Engineer: The target is a transcriptional repressor from Thermoanaerobacteraceae, or possibly one domain of it: MQKELESFRDFLVTRGGKLTAERKIIIEVISSFQDHFTAEELLDEIKARGARVSRASVYRALDLLVASNLLRKLDLGENRSYYERYLGTHHHLVCVRCNRVIEFAADPMENLEEELFNRLGFDARGFPQKILGRCSACCQTQPKEELYEGEG

The starting design is a 93-residue minibinder: GKEEELKMLEFVIAKLKNLLANTKSPKLKLQLEFHIDELEKLYGFAAGDDEDKRGAVIEDFENVVDYLEEQMGDDEDARELAKKIKEFLKENQ

Computed backbone of the complex, before any changes:
């Protein structure tokens, strides 16, 4: 929870915003969900805890938490969306040969992110990055010929 | 009331868009766009039935003032906007 608050604060500060009291409450309540939740479930839980947070603040915070990759938004069809916490992942390495995803937290990316912001105004700070490449297995082996899998 | 808040939101959004149009710094453009987007979303909810939005309006306006003073303190239009927002906040304490 403390780490999630600091990450969101850094995301907001980079954009000229800040971590407001309402946003702190929203994140703290989100941390109580073990699985996915809807915006309505979040609103109900905030109210159950006796906090007063506007509907506008909740939806805006959810949008920002998704943009900062602290939450993932899942669409289940017509107007049904829920959110889940994006725990412990900062960056993704994606193998272009086998599509395997390797998660890593990478302090070394901080210098690059700051340079991009200072030189180009491109704000990658506080965003999970996706780096395309080849995993060790694909680097060590020739691609296998794949069997046709069209019947399902 | 609600009508005064909506009019002030419209005014602040319009002034921030003017600042954005005249800003050359990519960093300032990104940050101005963030504040504009936040206020536009709040405006959309203010037209609906959100009973608890007053606190969000106050906090957003305080954040905009802090931003303008810290990052655009040399811009005369930004200073004037911050001044008007502070006057609104004072009258609505």
């Amino acid at each position: 929870m403390q780490k999630e608050l600091e990450s969101f604060r850094d995301f907001l500060v980079t954009r000229g915003g800040k971590l407001t009291a309402e946003r702190k409450i929203i994140i703290e309540v989100i941390s109580s969900f073990q699985d996915h939740f809807t915006a309505e479930e979040l609103l109900d839980e905030i109210k159950a805890r006796g906090a007063r947070v506007s509907r506008a603040s909740v939806y805006r915070a959810l949008d920002l938490l998704v943009a900062s990759n602290l939450l993932r938004k899942l669409d289940l069809g017509e107007n049904r969306s829920y959110y889940e916490r994006y725990l412990g992942t900062h960056h993704h390495l994606v193998c272009v040969r086998c599509n395997r995803v390797i998660e890593f937290a990478a302090d070394p990316m901080e210098n690059l992110e700051e340079e991009l912001f200072n030189r180009l105004g491109f704000d990658a700070r506080g965003f999970p990055q996706k780096i395309l490449g080849r995993c060790s297995a694909c680097c060590q082996t020739q691609p296998k010929e794949e069997l046709y899998e069209g019947e399902g | 009331g609600k009508e005064e808040e909506l009019k002030m939101l419209e005014f602040v959004i319009a002034k921030l868009k003017n600042l954005l149009a005249n800003t050359k710094s990519p960093k300032l453009k990104l940050q101005l766009e963030f504040h504009i987007d936040e206020l536009e979303k709040l405006y959309g909810f203010a037209a609906g039935d959100d009973e608890d939005k007053r606190g969000a309006v106050i906090e957003d306006f305080e954040n905009v003032v802090d931003y303008l003073e810290e990052q655009m303190g040399d811009d005369e239009d930004a200073r004037e906007l911050a001044k008007k927002i502070k006057e609104f906040l004072k009258e609505n304490q």

How does it sit?

Analyst: All structures and binding effects here come from prediction rather than measurement. On binder helix 2, F34 nestles against target L12, R15, G17 and L64, while F45 rests on target R55, A56 and Y59. Between them, binder E38 and K41 pair with target R23 and D63. The following loop reaches target R52 to A56, and helix 3 offers D60 and D66 to target R60 and K18.

Engineer: Is predicted binding stronger or weaker with E38→M/D50→G?

Analyst: Weaker. Binder M38 lies against target R60 and L64 but cannot keep the salt bridge to R23. Glycine at binder 50 gives up hydrogen bonds to the backbone of target R55 and A56. Either loss could be responsible, and the starting design remains the parent sequence.

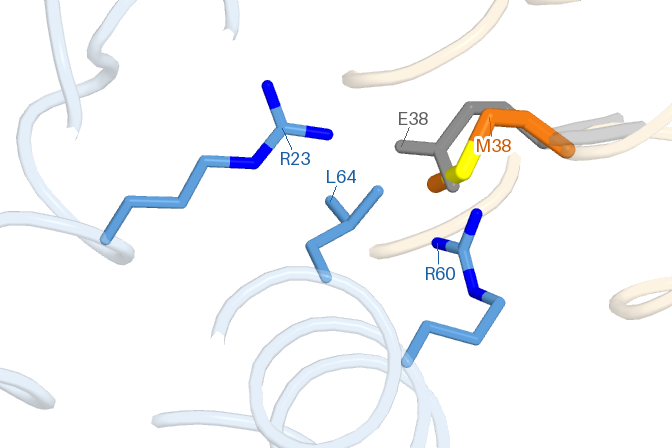
E38→M beside target R23, R60 and L64, with the old side chain gray, the new one orange and target residues blue. These views use one predicted model apiece and draw its polar contacts as dashes; the description keeps to bonds found in a majority of the models.

Engineer: Is modelled binding worse or better with K53→R, on helix 3?

Analyst: Better. Lysine and arginine both merely graze target S54, so the contacts don't explain the gain. R53 enters the parent sequence.

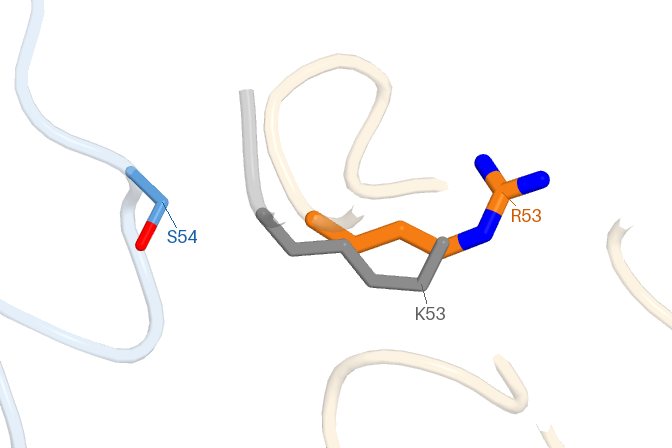
K53→R beside target S54.

Engineer: Is the binder expected to bind better with E38→P/K41→R/F45→V?

Analyst: No, far worse. Binder P38 loses the bridge to target R23 and may distort helix 2. Binder R41 still pairs with target D63 but brings positive charge near R60, and the small V45 loses phenylalanine's contacts. All are plausible costs, and none is kept.

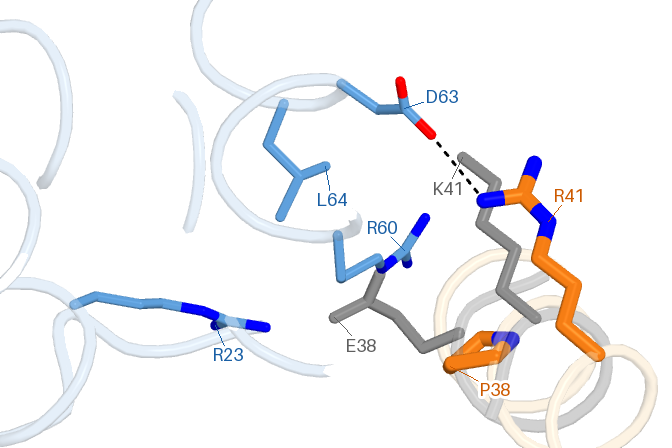
E38→P/K41→R with target R23, R60, D63 and L64.

Engineer: Should D52→F/R54→E/E59→N bind less or more avidly than the parent sequence?

Analyst: Far less avidly, by prediction, with no reliable placement on the target. In the parent sequence, binder D52 pairs with target R52, binder E59 lies against target T20, and binder R54 has no lasting contact. I can't tell which change does the damage, and all are dropped.

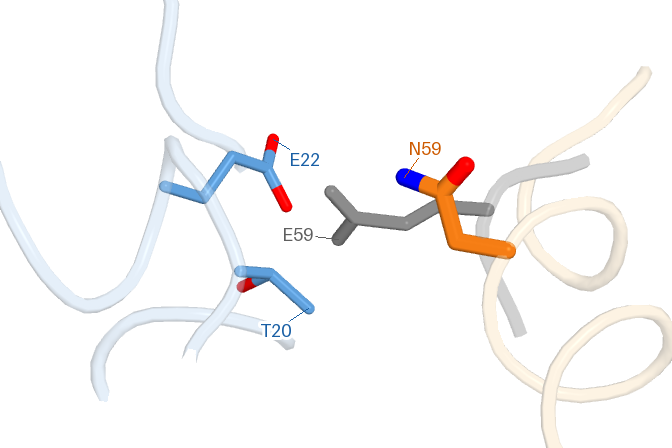
E59→N with target T20 and E22.

Engineer: Stronger or weaker for D52→N/N63→E?

Analyst: Much stronger, as modelled. In the loop, binder N52 trades its salt bridge with target R52 for hydrogen bonds to R52 and the V53 backbone. On helix 3, binder N63 touches target K18, whereas E63 hydrogen-bonds to that residue's backbone and bridges to target R23. Binder E38 also gains a bridge to target R60. Extra acid plausibly suits this basic patch, though the changes share the credit. Both carry forward.

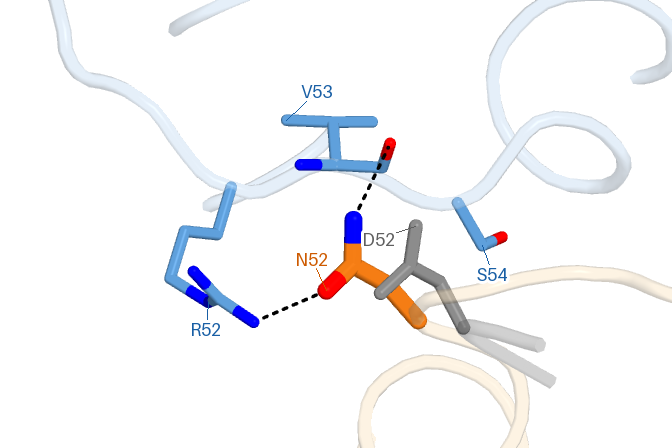
D52→N with target R52, V53 and S54.

Engineer: Does E59→H/D60→E/D66→Y make predicted binding worse or better?

Analyst: Far worse, with no trustworthy binding arrangement. In the parent sequence, binder E59 hydrogen-bonds to target T20 and the backbone of A21 and E22, while binder D60 and D66 pair with target R60 and K18. Disturbing these together may be too much, so the parent sequence stands.

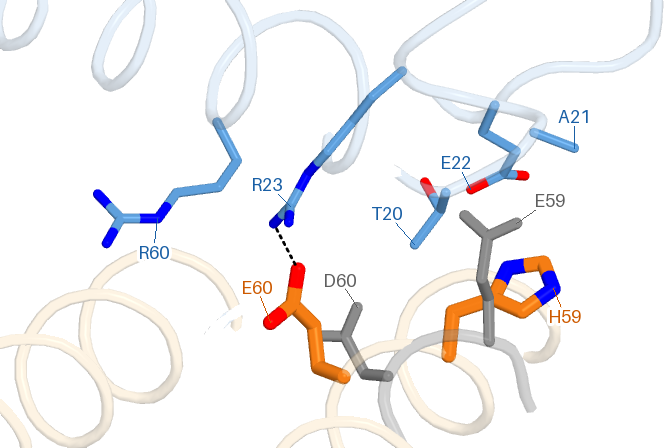
E59→H/D60→E with target T20, A21, E22, R23 and R60.

Engineer: Does Q71→N improve computed binding?

Analyst: No, it is about the same. Neither amide at this helix 3 position holds a contact with the target, which may be why shortening it matters little. Q71 stays.

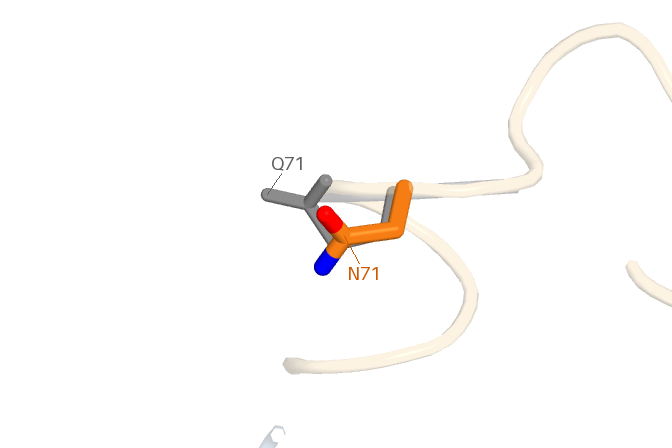
Q71→N, with no target residue near enough to draw.

Engineer: Is G55→K expected to bind less or more avidly?

Analyst: About equally. The binder's glycine only brushes target E22, while lysine reaches the backbone of target R52. An exposed hydrogen bond may gain little over one with water. The change isn't kept.

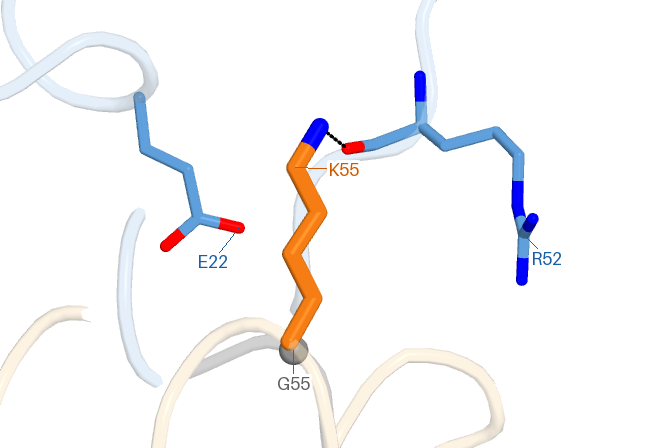
G55→K with target E22 and R52.

Engineer: Which word fits the prediction for E38→D/K41→P/A56→E, stronger or weaker?

Analyst: Weaker, by a lot. Binder D38 keeps the bridges to target R23 and R60, and binder E56 adds hydrogen bonds to target S54 and S57. But P41 loses the bridge to target D63 and may kink helix 2, and binder F45 leaves target Y59. Proline is a suspect, though not isolated. The parent sequence holds.

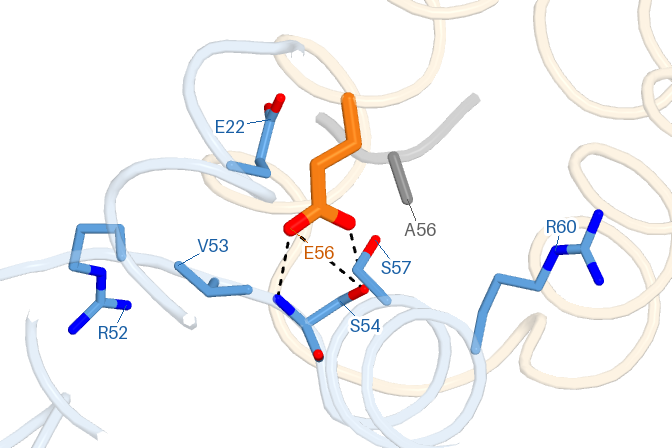
A56→E with target E22, R52, V53, S54, S57 and R60.

Engineer: Is modelled binding worse or better with A56→S?

Analyst: Neither; essentially unchanged. The binder's alanine sits lightly by target E22, S54 and S57, and serine hydrogen-bonds to them. The cost of shedding water may cancel that benefit. Alanine stays.

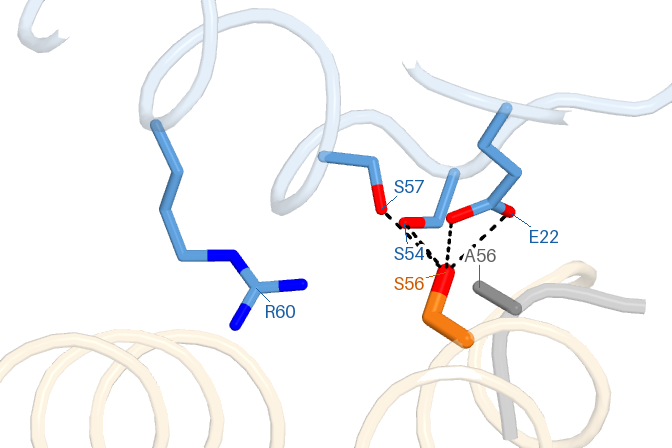
A56→S with target E22, S54, S57 and R60.

Engineer: Does the binder do better with F34→W/A56→F/E59→M?

Analyst: No, predicted binding is far worse, and its placement is uncertain. Tryptophan may overfill binder F34's site by target L12 and L64, phenylalanine may crowd the polar surface around target S54, and methionine lacks binder E59's hydrogen-bonding carboxylate. None is adopted.

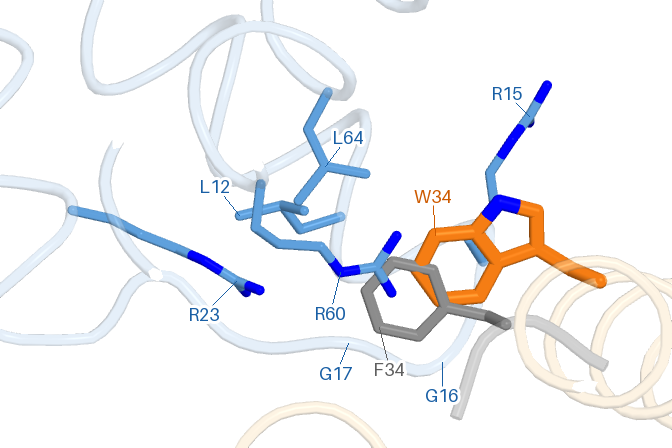
F34→W with target L12, R15, G17 and L64 among the surrounding residues.

Engineer: Less or more avid with F34→L/E38→F/E51→H?

Analyst: Far less avid in the prediction, again without a dependable arrangement. Leucine may underfill binder F34's site, and binder F38 cannot pair with target R23 or R60. Binder E51, in the loop, only skims target K47 beforehand. The parent sequence is retained.

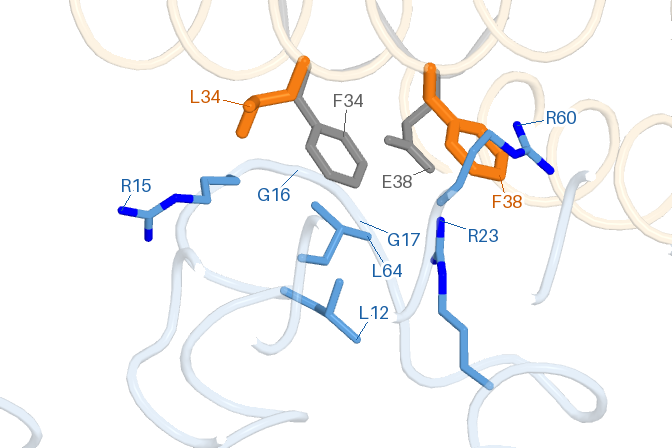
F34→L/E38→F laid onto the earlier design's pose, with target L12, R15, R23, R60 and L64.

Engineer: Is L39→D/F45→M/E59→L predicted to be stronger or weaker?

Analyst: Much weaker, and no convincing complex emerges. Binder L39 hardly meets target R60, so aspartate there might instead upset the binder's fold. The other changes remove the ring resting on target Y59 and the carboxylate bonded to target T20. All are set aside.

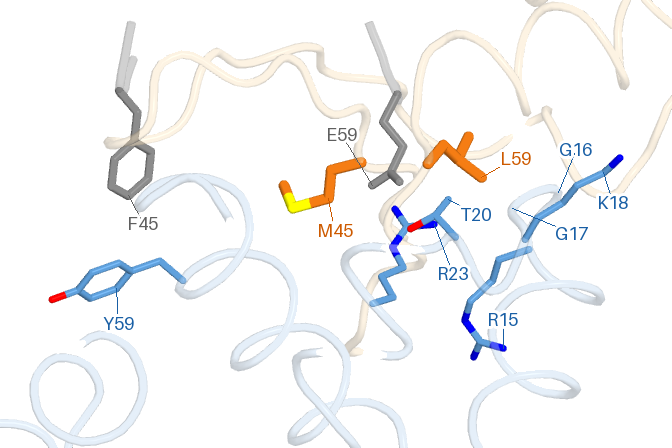
F45→M/E59→L laid onto the earlier design's pose, with target K18, T20, R23 and Y59.

Engineer: Is expected binding worse or better with E3→M/N52→D/R53→T?

Analyst: Better. Binder position 3, on helix 1, has no stable target contact either way. Binder D52 gives up asparagine's hydrogen bonds to target R52 and V53, and binder T53 just brushes target A56 in place of S54. Binder E51 now leans on target R55, but other contacts disappear, so the gain has no clear structural explanation. All three join the parent sequence.

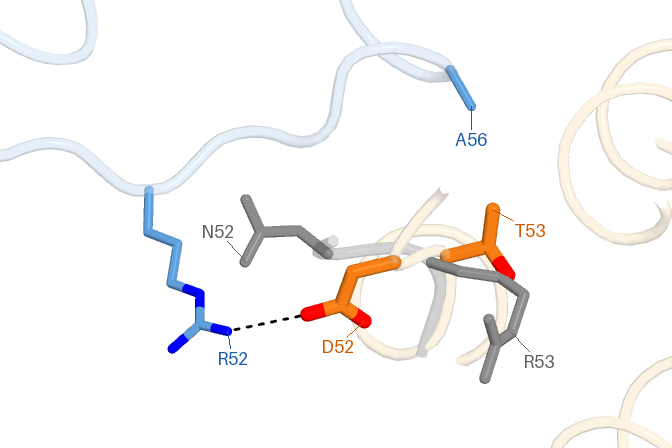
N52→D/R53→T with target R52 and A56, the old binder laid onto the new pose.

Engineer: Does E63→F give better computed binding?

Analyst: No, far worse. Binder F63 lies along target G16, G17 and K18, but loses the bridge to R23 and the hydrogen bond to the K18 backbone. Nearby, binder E59 loses its bonds to target T20 and E22. This lone change suggests that packing cannot replace the polar network here. E63 stays.

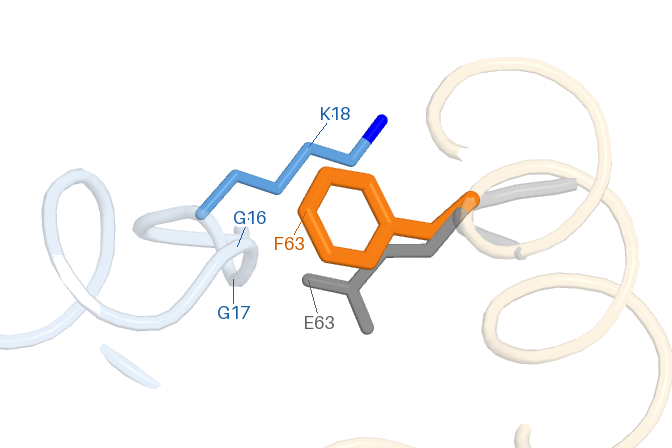
E63→F with target G16, G17 and K18, the old binder laid onto the new pose.

Engineer: Which design comes out best overall?

Analyst: The one differing from the start by E3→M/K53→T/N63→E: GKMEELKMLEFVIAKLKNLLANTKSPKLKLQLEFHIDELEKLYGFAAGDDEDTRGAVIEDFEEVVDYLEEQMGDDEDARELAKKIKEFLKENQ

It is predicted to bind far better than the starting design, with a confidently modelled interface.

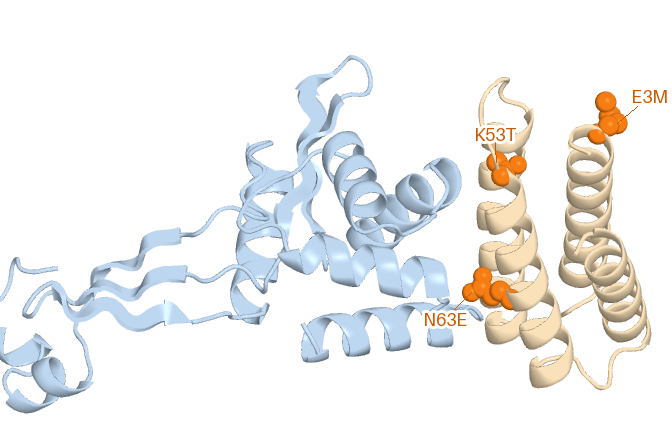
The final complex, with the target pale blue, the binder pale orange and side chains that differ from the start as orange spheres.

Engineer: What does this target want from a binder?

Analyst: The predictions favor acids facing its basic patch: binder E38 and E63 at target R23, binder E38 and D60 at target R60, and binder D66 at target K18. E63 has the most direct support. Binder K41 supplies the positive charge for target D63.

They also favor phenylalanine at binder 34, against target L12 and L64, and at binder 45, against target A56 and Y59. Binder Q31 and H35 hydrogen-bond to the backbone of target T14 and G16, though neither is varied. Binder E59 is worth keeping despite the like charge of target E22, since every variant replacing it loses a reliable placement, albeit always alongside other changes.

The predictions discourage proline in helix 2 and hydrophobic replacements for the acids at binder 38, 59 and 63. Extra hydrogen bonds from binder 55 or 56 bring no clear predicted benefit.